Substitutions in a minibinder against a bacterial ester cyclase

The target is a bacterial ester cyclase.

Target sequence: MNTENNKIIVKHFVDAHNRQDLKKLGELLAPDFKAHLTGMDQPLNREGYLQGVRIAHQAFSNLIFTIQDLIAEGEKVVAKIQAQGKHTGEYMGIKPTGNLVKFDGIIIRRIVDGKVIEECQTDDHLSLLRQIGEMPKGL

Starting binder sequence: SRFDFAAMLRSPYIFSPPLPYMTPKQRKMYKKHQARMFELISNGIDVLSEEAKKERQEFADKFEKEN

Here is the predicted structure of the unmutated complex.
Amino acid sequence: MNTENNKIIVKHFVDAHNRQDLKKLGELLAPDFKAHLTGMDQPLNREGYLQGVRIAHQAFSNLIFTIQDLIAEGEKVVAKIQAQGKHTGEYMGIKPTGNLVKFDGIIIRRIVDGKVIEECQTDDHLSLLRQIGEMPKGL
Amino acid sequence: SRFDFAAMLRSPYIFSPPLPYMTPKQRKMYKKHQARMFELISNGIDVLSEEAKKERQEFADKFEKEN
Repeated sequence: MNTENNKIIVKHFVDAHNRQDLKKLGELLAPDFKAHLTGMDQPLNREGYLQGVRIAHQAFSNLIFTIQDLIAEGEKVVAKIQAQGKHTGEYMGIKPTGNLVKFDGIIIRRIVDGKVIEECQTDDHLSLLRQIGEMPKGL
Repeated sequence: SRFDFAAMLRSPYIFSPPLPYMTPKQRKMYKKHQARMFELISNGIDVLSEEAKKERQEFADKFEKEN
């Protein structure tokens, strides 16, 4: 019914993420929010997700997510997102390289009563790792 | 370059792990590590705290010893 309002919620969420506004992000997340990570059996809750946002901005300076496409149906919004930043902090055991990075992802968020209650995503994490020099060649 | 999985286990970054590049034993160990870290941070432990860091260090040491 309110698919356009759900798209607006996602736009506000991405903007808050880009501004590192953890208070606003927490207000947009439902208390029982769950974030599902590829390959993991347990989801993160709201607190764990916000910690993840904080440390992502410590690993990559000028980290900006740009919405390239939004599709909404029912409670779900699908966003095609491009991330850009500079690798200036430690990331997954990899010392800062100073490299500029750019990679794409697809994020599905479920929105109920103006709050994000669930998120799942996939991204081109191998492309990120290759850009910071940690991808085996010759595979 | 090769992945240094022990260094990854010491890192607070536990999102989007490179599971396809791990052996089945390494993957099982990594999933145990991640489940424990998820438990701590979901219960309000700061991922950068000394408690969380100690947990990661101990698991990374075990990972190195066994692999």

All structures and binding outcomes described here are computed predictions, not experimental measurements.

(1) S16D alters a binder loop serine whose backbone forms a hydrogen bond with the target's His125. The substitution is predicted to be tolerated, with little change either way, and the starting design is retained. Asp16 makes the same bond, which probably survives because it relies on the main chain.

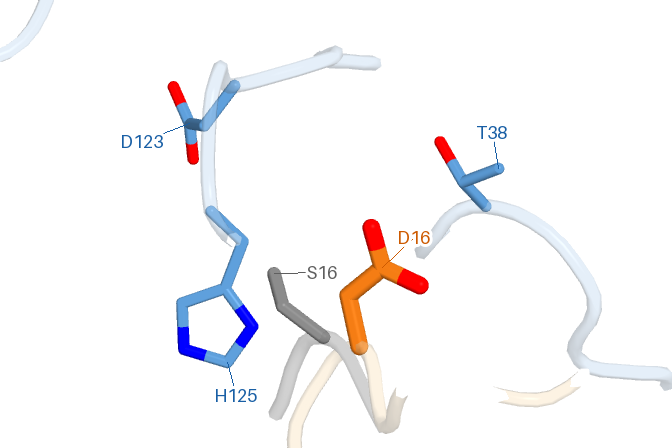
Close-up of S16D near the target's Thr38, Asp123 and His125, with the old side chain in gray, the new one in orange and target residues in blue. These views use one predicted model apiece and draw its polar contacts as dashes; the discussion ignores those that don't recur across predictions.

(2) I45A shortens a loop isoleucine that meets the target only through a main-chain hydrogen bond to Gln51. Predicted affinity is lower, and the variant is set aside. Ala45 keeps the bond, but the binder's Tyr13 loses its hydrogen bond to the backbone of target Ile55 and its contact with Ala59. The branched side chain may help shape the loop, and so influence how the rest of the binder sits.

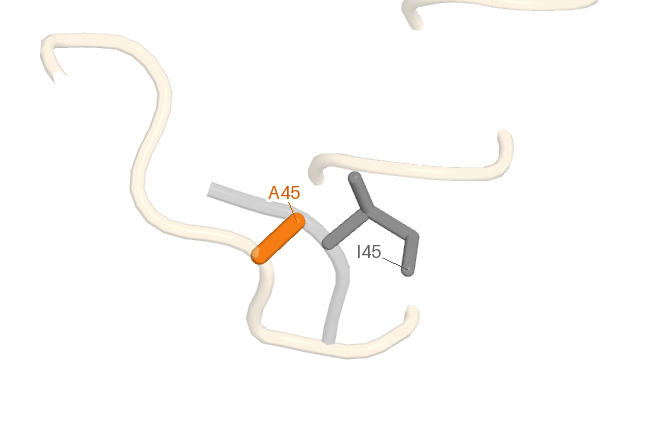
Close-up of I45A, with no target residue near enough to be shown.

(3) V47D puts a charge in place of a loop valine that rests against the target's Gln51 and Ile55 and bonds to Gln51 through its backbone. This is predicted to be severely damaging and is not kept. Asp47 retains the hydrogen bond and still touches Ile55, but no longer packs against Gln51, while the binder's Tyr13 loses its hold on Ile55. A carboxylate is probably costly to shield from water beside so nonpolar a residue.

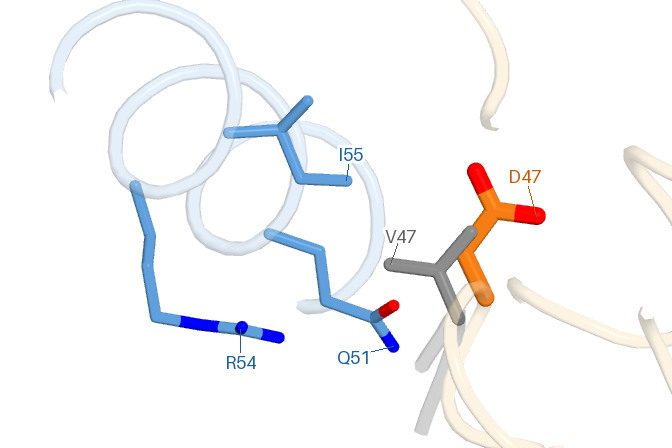
Close-up of V47D with the target's Gln51, Arg54 and Ile55.

(4) I45V removes one carbon from the binder isoleucine whose backbone bonds to target Gln51. The variant ranks better and becomes the best design so far. Val45 makes the same bond, so the contacts do not explain the gain. Unlike alanine, valine keeps a branch next to the main chain, which may preserve the loop's shape with less bulk.

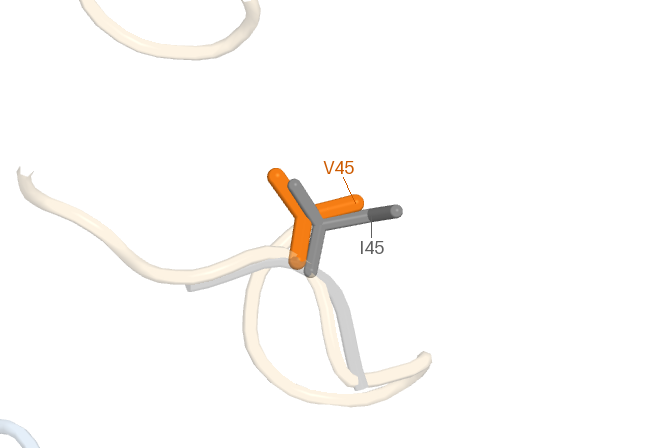
Close-up of I45V, with no target residue within drawing range.

(5) L48D replaces a loop leucine that lies against the target's Ile55. The change is expected to hurt binding, so Leu48 stays. Asp48 forms a salt bridge with target Arg54 but gives up Ile55, and the binder's Tyr13 loses its hydrogen bonds to the backbone of Ile55 and Ala59. An ion pair at the surface seems to be worth less here than the hydrophobic contact it displaces.

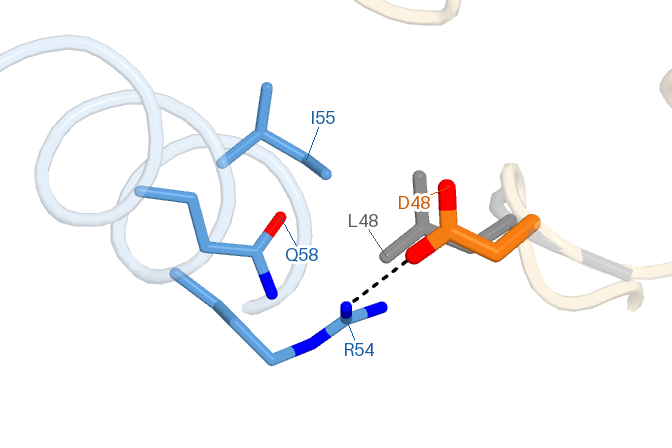
Close-up of L48D with the target's Arg54, Ile55 and Gln58.

(6) M8D changes a methionine in the binder's first helix that leans on the target's Met92. Predicted affinity is much lower than for the best design so far, and the variant is dropped. Asp8 only grazes Met92 and Gly93, and the binder's Ser11 loses its hydrogen bond to target Glu90. Aspartate is probably too short to cover Met92, and its charge may be unwelcome near the target's acidic residues.

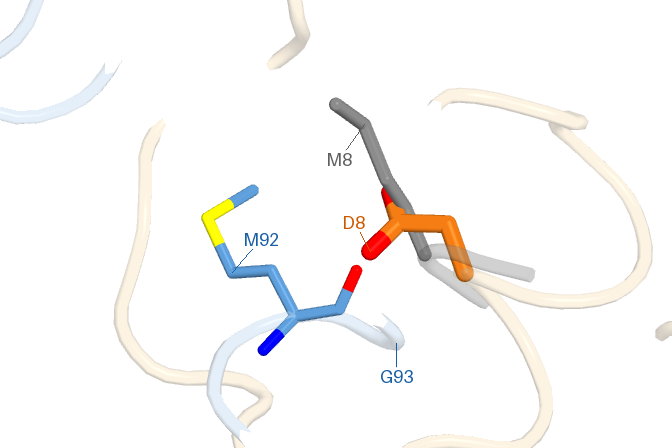
Close-up of M8D with the target's Met92 and Gly93.

(7) D46Y exchanges a loop aspartate, which forms a salt bridge with the target's Arg54, for an aromatic residue. The substitution is predicted to be very harmful and is discarded. No reliable binding arrangement emerges, so Tyr46 cannot be assigned contacts. Loss of the charge pair is a plausible cause, although the bulk of the ring could also disturb the loop.

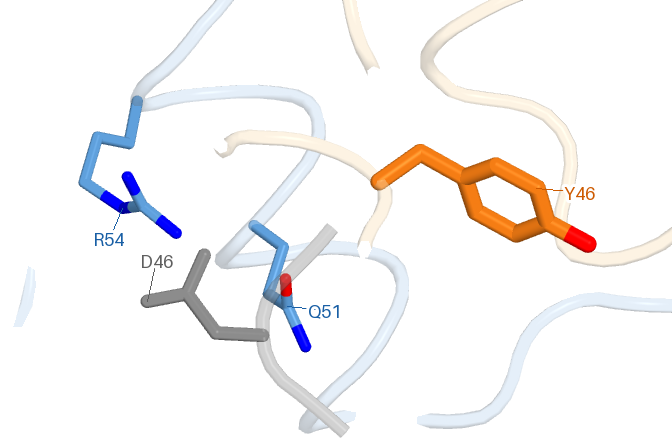
Close-up of D46Y, overlaid on the earlier design's pose, with the target's Gln51 and Arg54.

(8) F38D removes a ring from the binder's second helix that nestles among the target's Leu37, Met40, Gln42, Pro43 and Leu44. The variant ranks far worse, and Phe38 is retained. The modelled binder no longer has a dependable position on the target. Phenylalanine probably serves as an anchor in this largely hydrophobic patch, which a small charged side chain can neither fill nor match chemically.

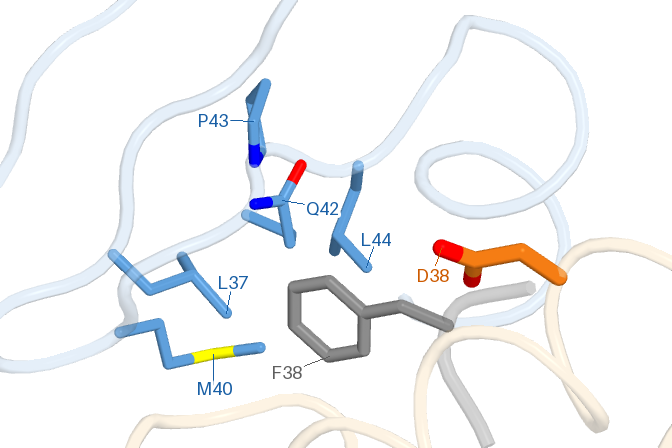
Close-up of F38D with the target's Leu37, Met40, Gln42, Pro43 and Leu44.

(9) V45N places a polar side chain at the binder position whose main chain bonds to target Gln51. Predicted affinity is far lower, so valine remains. Asn45 preserves the bond, yet the binder's Leu48 comes away from target Ile55, and Tyr13 loses its hydrogen bonds to the target backbone. With isoleucine and valine both ahead of alanine and asparagine, the likely inference is that a branched, nonpolar residue holds this loop in a useful shape.

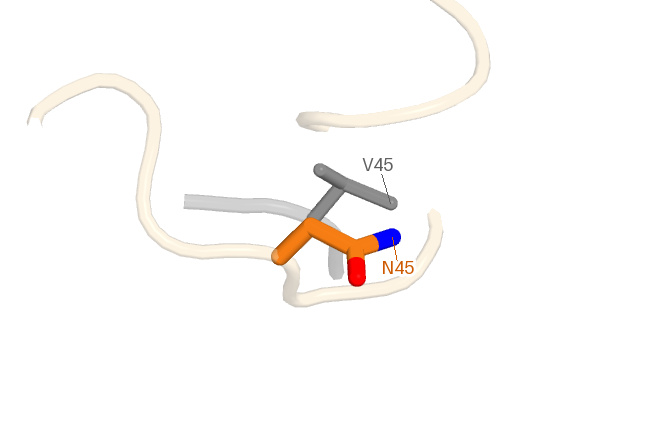
Close-up of V45N, with no target residue close enough to appear.

(10) Q34L replaces a glutamine in the second helix that touches the target's Met40. It is predicted to be harmless but brings no clear benefit, and it is not carried forward. Leu34 touches Met40 as well. The glutamine's aliphatic stem may already supply what this contact needs, leaving little to gain from a more hydrophobic residue.

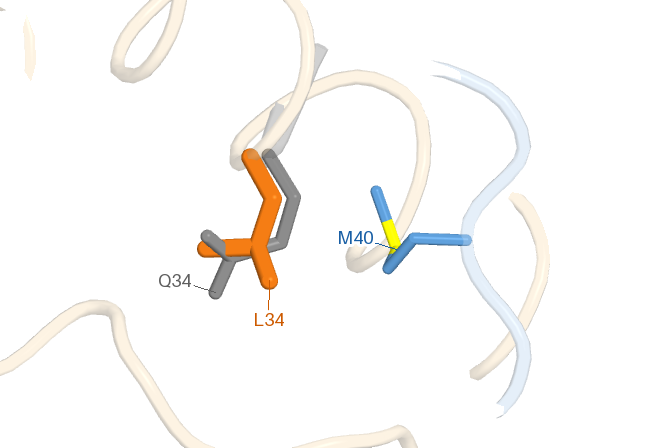
Close-up of Q34L with the target's Met40.

(11) M8R substitutes a long, positively charged side chain for the binder methionine that rests on target Met92. Predicted affinity is about the same, and Met8 stays. Arg8 maintains the packing, adds a hydrogen bond to the Met92 backbone and forms a salt bridge with target Glu134, while the binder's Tyr13 loses its hydrogen bonds to the target backbone. These changes may offset one another. Set beside the aspartate variant, this suggests that position 8 accepts a charge if the side chain can still cover Met92.

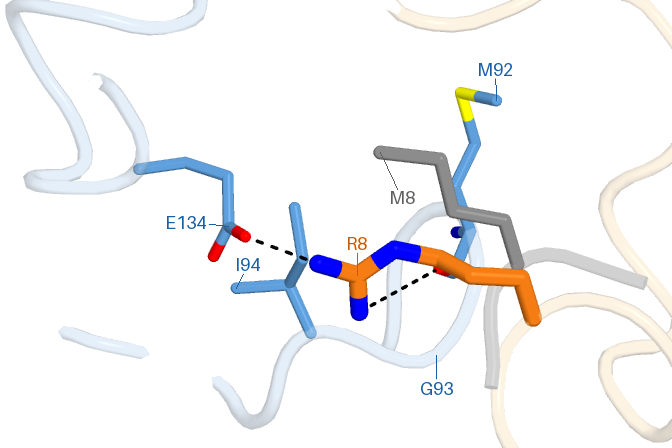
Close-up of M8R with the target's Met92, Gly93, Ile94 and Glu134.

(12) S11L enlarges a loop serine that touches the target's Met92 and forms hydrogen bonds with its backbone and with Glu90. The substitution is expected to hurt badly and is rejected. The prediction does not settle on a trustworthy complex. Leucine has no hydroxyl to offer these polar partners, and it may also be too large for the space beside the target loop.

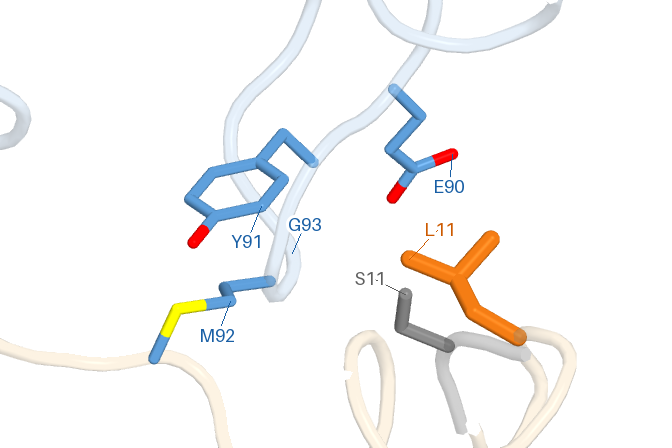
Close-up of S11L with the target's Glu90, Tyr91, Met92 and Gly93.

(13) R2V changes an arginine near the binder's N-terminus that has no consistent contact with the target. The variant ranks much worse, and Arg2 is kept. Its placement on the target becomes uncertain, a result the contacts do not account for. A long-range effect of the positive charge, or a role in the binder's own structure, is possible but unproven.

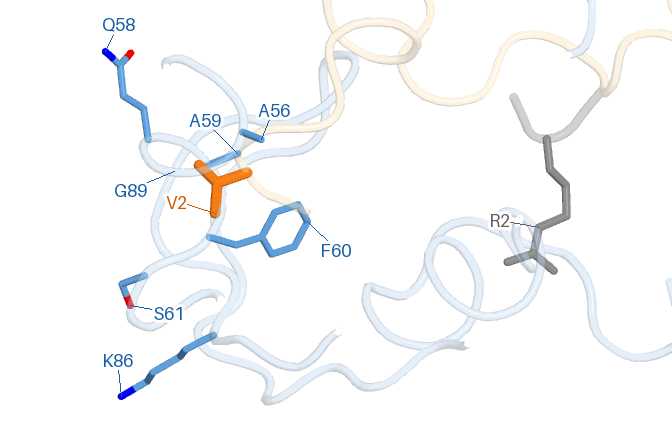
Close-up of R2V, superimposed on the earlier design's pose, with target residues including Ala56, Gln58, Ala59 and Lys86.

(14) H33M replaces a histidine in the second helix that likewise has no persistent partner on the target. This is predicted to be advantageous, and the variant becomes the best design so far, carrying I45V+H33M. Met33 makes no lasting contact either. Elsewhere, the binder's Tyr13, Pro17 and Leu19 gain packing against target Ala56, His125 and Leu129, respectively, while Ser11 and Tyr13 lose hydrogen bonds to the target backbone. The benefit is presumably indirect, perhaps because methionine favors the helix or supports the neighboring loop.

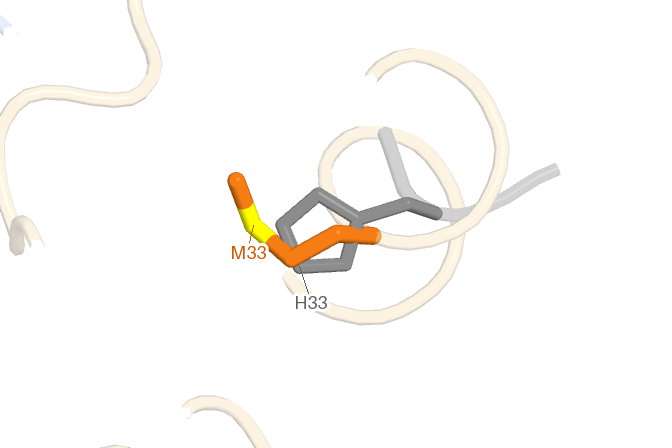
Close-up of H33M, with no target residue near enough to be drawn.

(15) I41T introduces a smaller, polar residue for a second-helix isoleucine that fits against the target's Leu44, Gly48 and Gln51. Predicted affinity is sharply lower, and Ile41 is retained. Thr41 reaches only Gln51, the binder shifts on the target, and its Tyr13 loses contact with target Ala56, Ala59 and Tyr91. Glycine leaves a hollow on a helix surface, and isoleucine probably fills this one well enough to fix the binder's position.

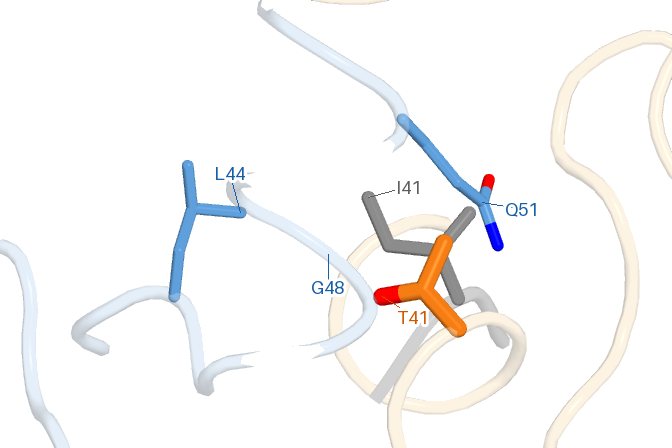
Close-up of I41T with the target's Leu44, Gly48 and Gln51.

(16) S42N modifies a second-helix serine whose only contact is a main-chain hydrogen bond to the target's Asn45. The substitution is predicted to be helpful and is carried forward. Asn42 keeps that bond, adds hydrogen bonds to the backbone of target Pro43 and Asn45, and lies against Leu44 and Asn45. The binder's Arg2 also engages target Gly133, although Pro17 leaves His125. The amide probably reaches main-chain groups that the shorter serine cannot.

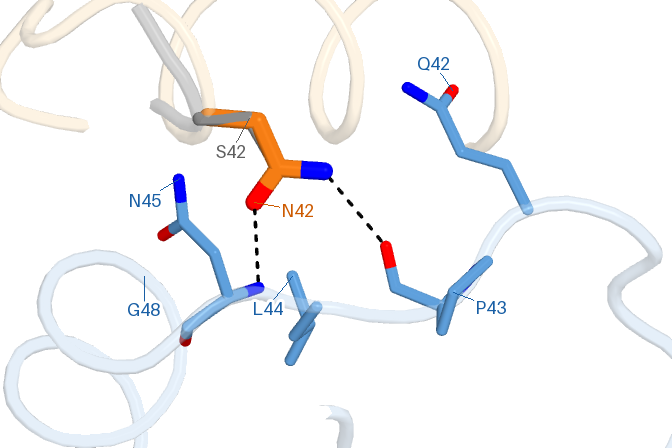
Close-up of S42N with the target's Gln42, Pro43, Leu44, Asn45 and Gly48.

The best design overall is H33M+S42N+I45V, which ranks far better than the starting design and has a confidently predicted interface.

Final binder sequence: SRFDFAAMLRSPYIFSPPLPYMTPKQRKMYKKMQARMFELINNGVDVLSEEAKKERQEFADKFEKEN

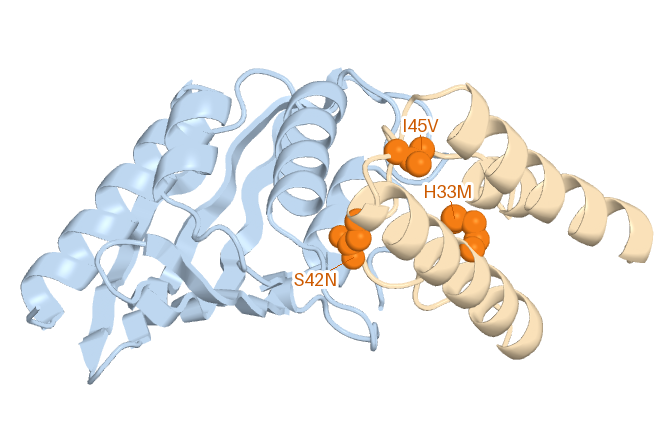
The whole final complex, with the target in pale blue, the binder in pale orange and the side chains that differ from the start as orange spheres.

The predictions favor a binder that covers the target's hydrophobic patches with side chains of sufficient size. Binder position 38 suits an aromatic ring against target Leu37, Met40 and Leu44, and position 41 a bulky aliphatic residue over Leu44 and Gly48. Positions 47 and 48 favor nonpolar residues against target Ile55, while position 8 favors a long side chain, methionine or arginine, across Met92. The binder's Tyr13 also spans target Ile55, Ala59, Tyr91 and Met92 in the final model, although its importance is not tested directly.

Polar residues are favored where they have specific partners: serine at binder position 11 for target Glu90 and the adjoining backbone, asparagine at 42 for the backbone of Pro43 and Asn45, and aspartate at 46 for Arg54. Valine at 45, methionine at 33 and arginine at 2 are also preferred, for reasons the contacts leave unclear, whereas positions 16 and 34 accept the alternatives tried. The predictions argue against aspartate at the hydrophobic contacts, even where it gains a salt bridge, against small or polar residues at 41 and 45, and against bulky replacements for Ser11 and Asp46.